Biochemist: The target is the bacterial NGG1p interacting factor NIF3.

Target sequence: MYVLVTFVPPDRTEQVLAALFAAGAGRYGTYDHCAFVSSGEGRFRPLSGADPYIGMVGKDERVREDRIELLVSVDVVDQVLKALRESHPYEEPAIYLFPLDGRVFKS

Starting nanobody, numbered sequentially along the chain: QLQLVESGGGLVQAGGSMRLSCAASGSGYVYSDGWHRQAPGKQRELVAAIMDDYTNYDDSVKGRFTISRDNTKNTVYLQMNSLKVEDTAVYYCARLTLMRLGVRSYWGQGTQVTVSS

In silico complex, binder last:
Amino acid sequence: MYVLVTFVPPDRTEQVLAALFAAGAGRYGTYDHCAFVSSGEGRFRPLSGADPYIGMVGKDERVREDRIELLVSVDVVDQVLKALRESHPYEEPAIYLFPLDGRVFKS
Amino acid sequence: QLQLVESGGGLVQAGGSMRLSCAASGSGYVYSDGWHRQAPGKQRELVAAIMDDYTNYDDSVKGRFTISRDNTKNTVYLQMNSLKVEDTAVYYCARLTLMRLGVRSYWGQGTQVTVSS
């Protein structure tokens, strides 16, 4: 069992969630469409070697983003990652996949 | 990859009007679109930028230039009115797309605008 984390612009959160759910993410027991979404800011400051980056060197940038977090079983993880890459609006999205210790699940 | 193609430049008399177009093809989540210009012997400068919620203009063009975007045509426009000789430059459109922790910039080839007295 994995926790999948990604970050999306708020106007694309529902689109990405729908793709992840359709691929089998966010299932737990007798429930589906299970996810946690939090709102926050992506932050960065470009440096003078950031090619091709013009007009923004030395400026702090803040971008509103939603953090999507949900469970993904081993059986569907590859198809979930594929669906995420296909639906994600960014060219190079952040995708984090964390394995969970089995002791957190009740038998 | 994302490509930007400008059109609409040329020669115009001072006081005249001109509309530049920037057709975008390709993918990415748009952070901003903008127009820049570079006059002979000068550095490239931002003229106008458009984002989801607002526009921003260089003080030298406020009230004369208008940036707009047609999302159905994936095209960005710069309407230039009351043109001055000082507006003579190569005009470039630029698009910033969001990445993991930053942006990627794309530039067009540029279009010459020449304002004659």

Structural biologist: The structures and binding changes here are computed predictions, not lab measurements.

Biochemist: Does G102W, in CDR3, weaken or strengthen binding?

Structural biologist: It is predicted to strengthen it, so this mutant becomes the incumbent, the design we build on. The starting nanobody has no reliable placement on the target, whereas the new Trp102 rests against target Glu92. A broad ring in place of flexible glycine may both add surface and steady the loop.

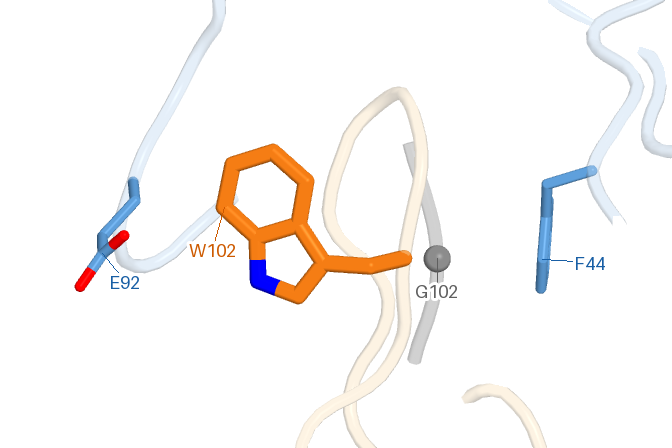
G102W, with the old residue in gray, the new side chain in orange, and target Phe44 and Glu92 in blue. These views use one predicted model apiece and draw its polar contacts as dashes; the text counts only contacts that most of the models share.

Biochemist: What happens when the binder carries M51K, in CDR2?

Structural biologist: Predicted binding improves, and the replacement stays. Met51 has no consistent partner, but positively charged Lys51 forms a salt bridge with target Glu61, which plausibly explains the gain. Binder Leu101 also picks up target Gly42.

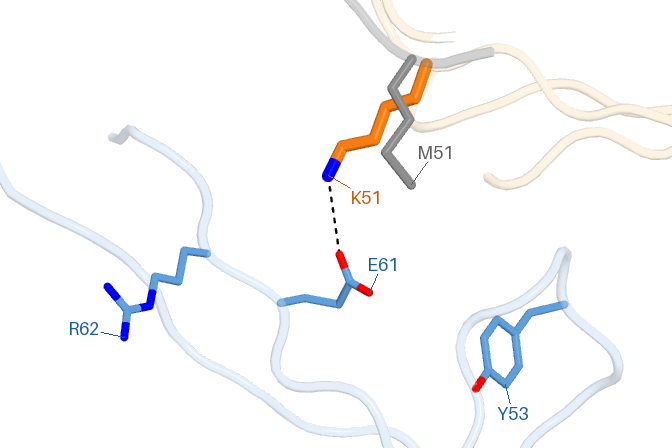
M51K with target Tyr53, Glu61 and Arg62.

Biochemist: After L98I, in CDR3, how well does it bind?

Structural biologist: Far less well, by prediction. Leu98 nestles against target Phe44, Val63 and Tyr90, and with isoleucine the binder can't be placed with confidence. The two are similarly hydrophobic, so branching nearer the backbone may be the wrong shape here.

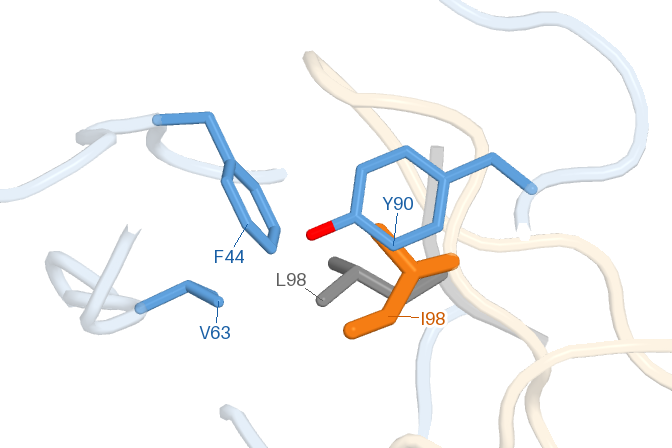
L98I with target Phe44, Val63 and Tyr90.

Biochemist: Give me a call on Y29W, in CDR1: keep, cut or indifferent?

Structural biologist: Cut; modelled binding worsens sharply. Tyr29 lies against target Pro9, Asp11, Arg12, Pro89 and Tyr90, and hydrogen-bonds to Asp11. Tryptophan keeps the others but loses Asp11, while binder Leu101 leaves target Gly42. A larger ring apparently can't make up for that bond.

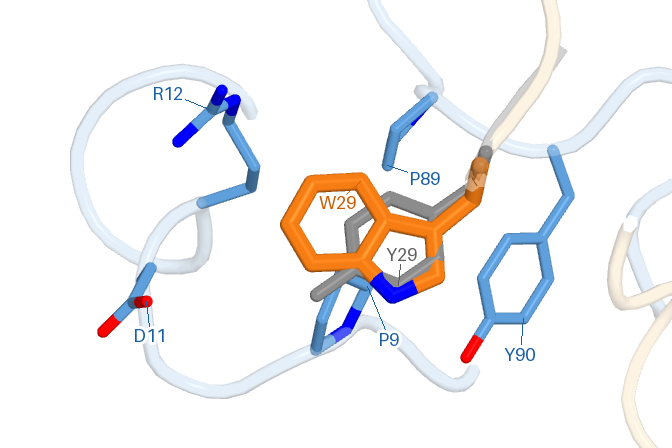
Y29W with target Pro9, Asp11, Arg12, Pro89 and Tyr90.

Biochemist: Does L96D, in CDR3, hold the target more firmly than the incumbent does?

Structural biologist: No, much less firmly in the prediction. Like leucine, Asp96 touches target Tyr53, and it adds a hydrogen bond to the backbone of target Ile54. But binder Tyr31, Leu101 and Trp102 lose target Met56, Gly42 and Glu92, respectively. A charge in this hydrophobic spot probably unsettles the wider interface.

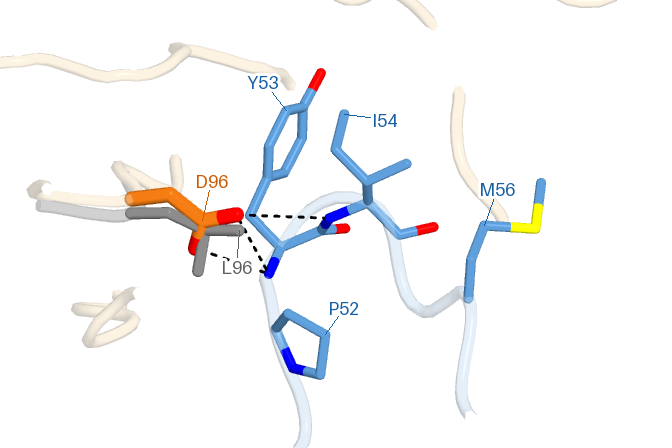
L96D with target Pro52, Tyr53, Ile54 and Met56.

Biochemist: What happens if we go with L101Y, also in CDR3?

Structural biologist: Predicted binding gets much weaker. Leu101 sits on target Gly42 and Phe44, whereas tyrosine meets target Ala94 and hydrogen-bonds to target Tyr96. Those new contacts seem a poor trade for leucine's fit.

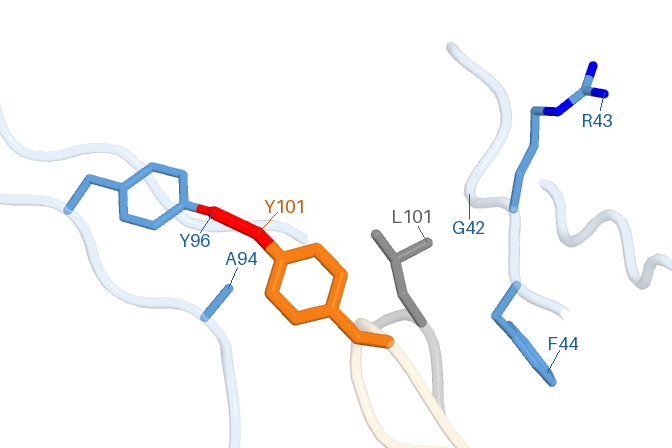
L101Y with target Gly42, Arg43, Phe44, Ala94 and Tyr96.

Biochemist: Does Y29Q weaken or strengthen binding?

Structural biologist: It greatly weakens computed binding. Glutamine retains target Pro9 and Tyr90 and makes a backbone-to-backbone hydrogen bond with Pro89, but gives up Asp11 and Arg12. Binder Arg104 gains target Glu92 without rescuing it. Both replacements of Tyr29 lose the Asp11 bond, suggesting that this site suits a ring bearing a hydroxyl.

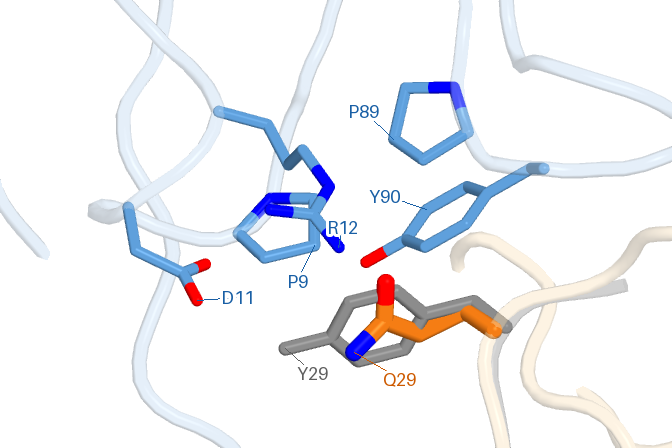
Y29Q with target Pro9, Asp11, Arg12, Pro89 and Tyr90.

Biochemist: What happens when CDR1 carries G28S?

Structural biologist: Binding is expected to deteriorate. Either residue only grazes target Pro89 and Glu91, so the local contacts don't explain it. The salt bridge from binder Lys51 to target Glu61 does disappear, perhaps because the loop shifts without glycine's flexibility.

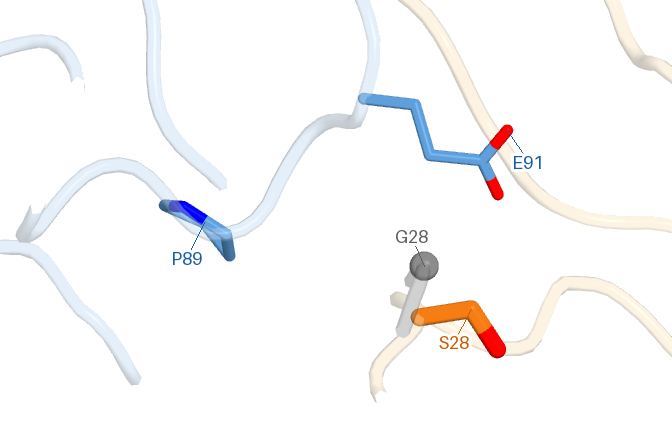
G28S with target Pro89 and Glu91.

Biochemist: After D33I, in CDR1, how well does it bind?

Structural biologist: Far less well, the prediction says, and its placement becomes uncertain. Asp33 has no lasting contact with the target, so no lost partner accounts for this. It may instead support the binder's own loop structure.

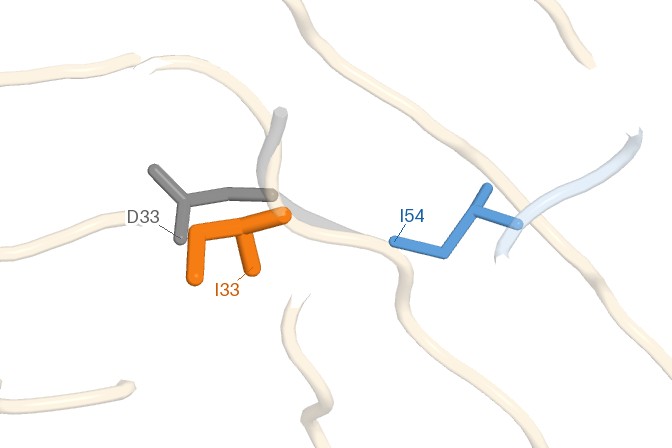
D33I, laid onto the incumbent's pose, with target Ile54.

Biochemist: Your call on L98K: keep, cut or indifferent?

Structural biologist: Cut; predicted binding falls steeply. Lysine keeps target Tyr90 and forms a salt bridge with Glu65, but abandons Phe44 and Val63. Binder Arg100 trades target Phe7 for Pro93 and a backbone hydrogen bond with Glu92, while binder Tyr29 and Tyr31 lose packing on target Asp11 and Met56, respectively. A charge pair seems no substitute for the hydrophobic fit.

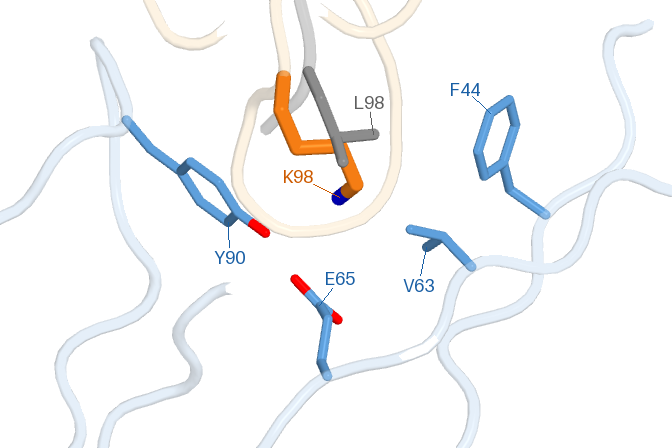
L98K with target Phe44, Val63, Glu65 and Tyr90.

Biochemist: I'm curious whether A94H, at the base of CDR3, gives a firmer hold.

Structural biologist: No, the modelled hold is looser. Binder Ala94 touches target Ile54, while histidine meets Tyr53 instead. Further along, binder Leu101 loses target Gly42 and binder Trp102 loses target Glu92, hinting that the loop is displaced.

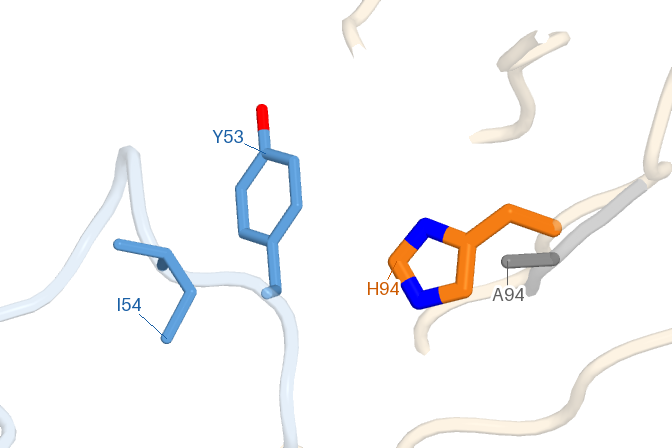
A94H with target Tyr53 and Ile54.

Biochemist: What if we go with S32A, in CDR1?

Structural biologist: Predicted binding is roughly unchanged, so the incumbent stands. Ser32 has no regular partner, and alanine's new contact with target Tyr53 is apparently too modest to matter.

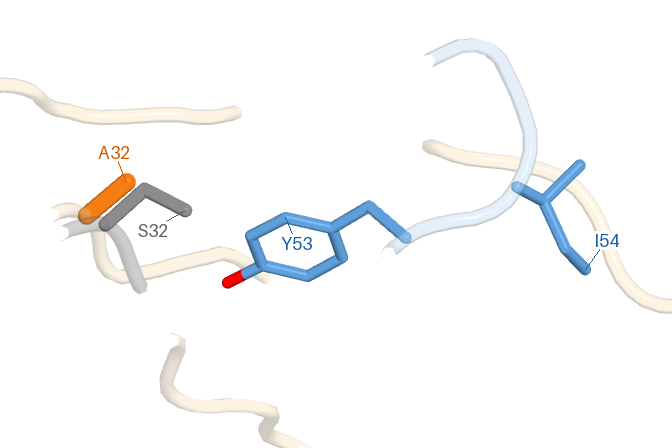
S32A with target Tyr53 and Ile54.

Biochemist: Does R100H, in CDR3, weaken or strengthen binding?

Structural biologist: It strengthens predicted binding, making this mutant the incumbent. Histidine preserves arginine's contacts with target Phe7 and Ala94, and exchanges the salt bridge to Glu65 for a hydrogen bond. Binder Arg44 also gains target Ile54, and binder Ser105 gains target Pro52. The compact ring may let the binder settle closer while still satisfying the acid.

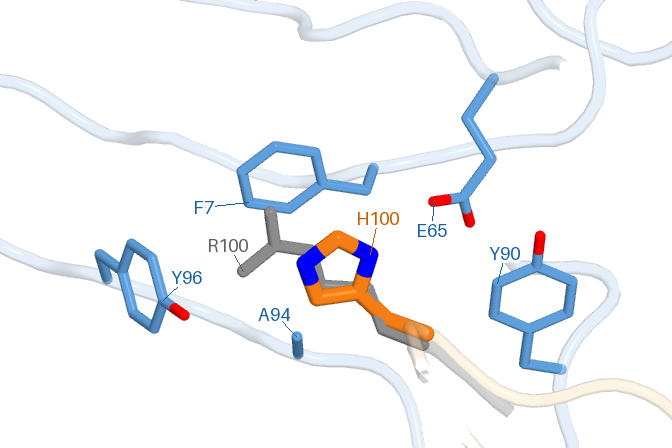
R100H with target Phe7, Glu65, Tyr90, Ala94 and Tyr96.

Biochemist: What happens when the binder carries M99Y, next door?

Structural biologist: Computed binding deteriorates. Tyrosine lies against target Glu91 and Glu92 as methionine does, and both it and binder Ser27 gain hydrogen bonds to Glu91. However, binder Thr97 loses its bond and packing there, and binder Trp102 loses Glu92. The ring seems to gain at its neighbours' expense.

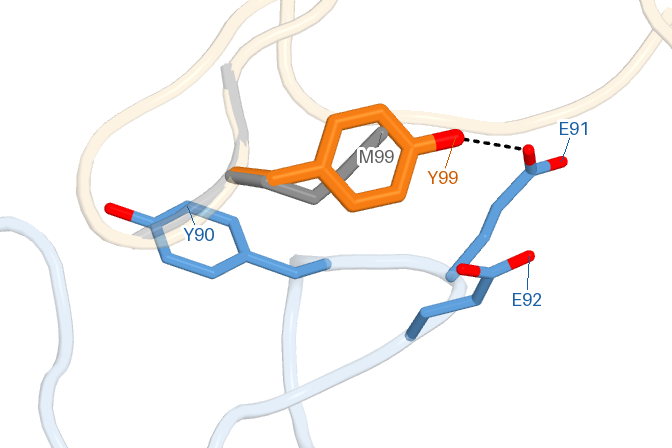
M99Y with target Tyr90, Glu91 and Glu92.

Biochemist: After L98Y, how well does it bind?

Structural biologist: Less well than before, as modelled. Tyrosine keeps target Phe44, Val63 and Tyr90 and adds a hydrogen bond to Glu65. Binder His100 gains packing on target Glu65 and Tyr90, but binder Tyr29 no longer packs against target Asp11. Retaining the hydrophobic contacts may be why this costs less than isoleucine or lysine, though leucine still seems the best fit.

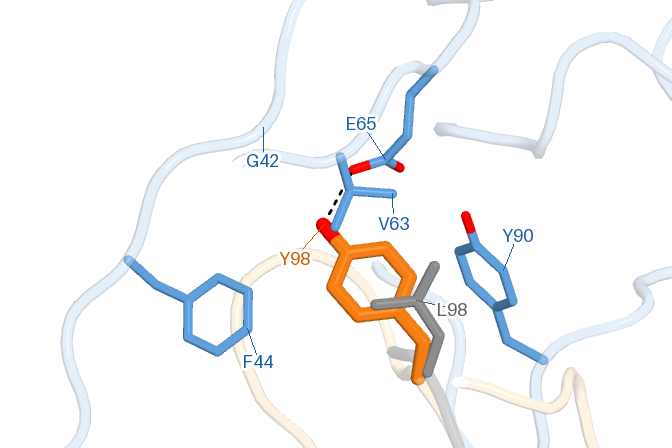
L98Y with target Gly42, Phe44, Val63, Glu65 and Tyr90.

Biochemist: And S32A on the present incumbent: keep, cut or indifferent?

Structural biologist: Indifferent; predicted binding is flat, and serine stays. Here Ser32 just brushes target Tyr53, and alanine makes no stable contact. The hydroxyl appears to matter little in either background.

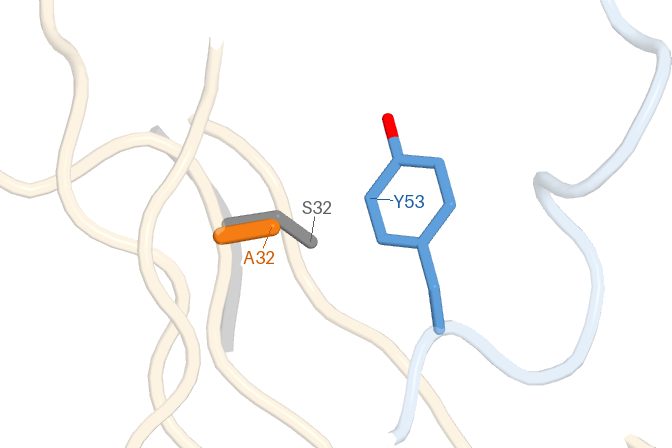
S32A with target Tyr53.

Biochemist: Does W102Y leave the target more firmly bound?

Structural biologist: No, about as firmly by prediction, so tryptophan remains. Tyrosine hydrogen-bonds to target Glu92 instead of resting on it, while binder Tyr31 and Ser105 lose packing on target Glu61 and Pro52, respectively. The gain and losses may cancel.

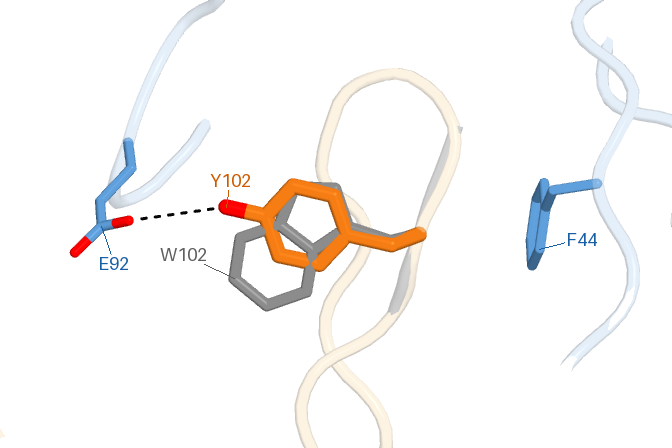
W102Y with target Phe44 and Glu92.

Biochemist: What happens if we go with A94F?

Structural biologist: Nothing much to predicted binding, so alanine stays. In this incumbent binder Ala94 touches target Tyr53. Phenylalanine finds no steady partner, and binder Arg44 loses target Ile54. Since this ring is tolerated, size alone is unlikely to explain histidine's result, although the backgrounds differ.

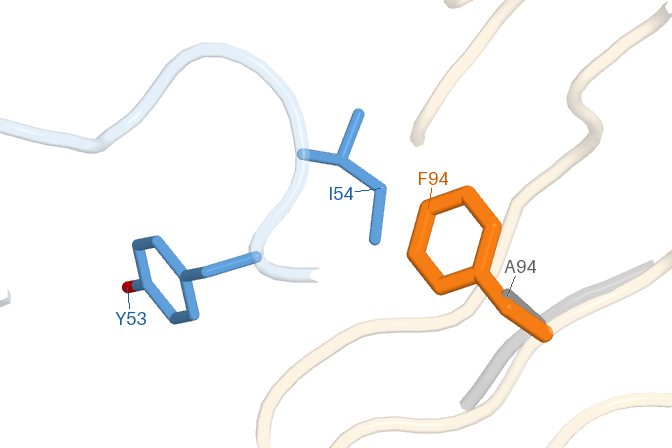
A94F with target Tyr53 and Ile54.

Biochemist: Does H100Y weaken or strengthen binding?

Structural biologist: It is expected to weaken it. Tyrosine keeps target Phe7 and Ala94 and also presses against Glu65 and Tyr90, but histidine's hydrogen bond to Glu65 is gone, and binder Ser105 loses target Pro52. That polar link may be worth more than extra surface.

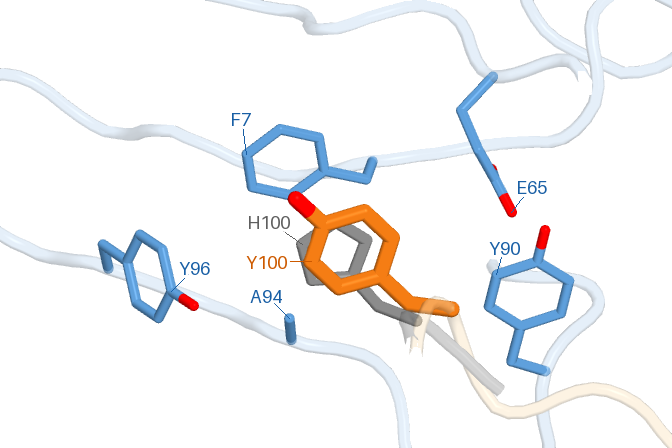
H100Y with target Phe7, Glu65, Tyr90, Ala94 and Tyr96.

Biochemist: Which design comes out best overall?

Structural biologist: The one carrying G102W, M51K and R100H. It is predicted to bind far better than the start, with a confidently modelled interface.

Its sequence is: QLQLVESGGGLVQAGGSMRLSCAASGSGYVYSDGWHRQAPGKQRELVAAIKDDYTNYDDSVKGRFTISRDNTKNTVYLQMNSLKVEDTAVYYCARLTLMHLWVRSYWGQGTQVTVSS

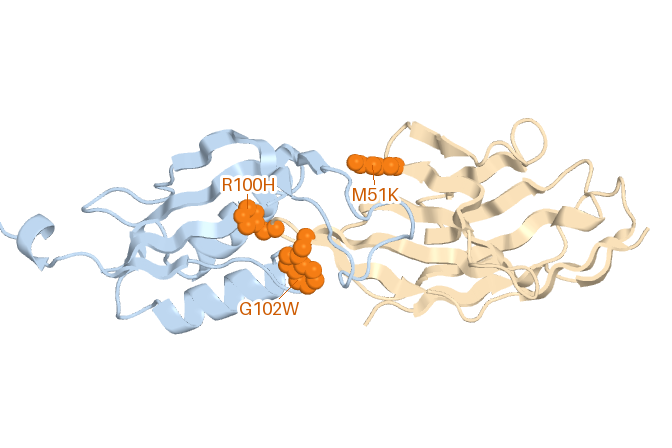
The whole final complex, with the target pale blue, the binder pale orange, and side chains that differ from the start as orange spheres.

Biochemist: So what does this target want from a binder?

Structural biologist: The predictions favor a CDR3 with well-fitted hydrophobic side chains: Leu98 on target Phe44, Val63 and Tyr90, Leu96 on target Tyr53 and Met56, and Leu101 on target Gly42. Binder position 102 does well with either tryptophan or tyrosine beside target Glu92, and position 99 prefers methionine to tyrosine.

Around those, they favor polar partners for the target's acids: binder Tyr29 for Asp11, Lys51 for Glu61 and His100 for Glu65. Binder Tyr31 also bonds to target Glu61, and binder Thr97, Arg104 and Tyr106 engage target Glu91, though no mutant tests these directly.

They disfavor charge at the hydrophobic positions, as with Asp96 or Lys98, reshaping Leu98 or Leu101, and giving up Tyr29's hydrogen bond. Binder Gly28 and Asp33 look best left alone despite making little or no contact. Above all, they favor adding a hydrogen bond or salt bridge where it leaves the existing packing intact.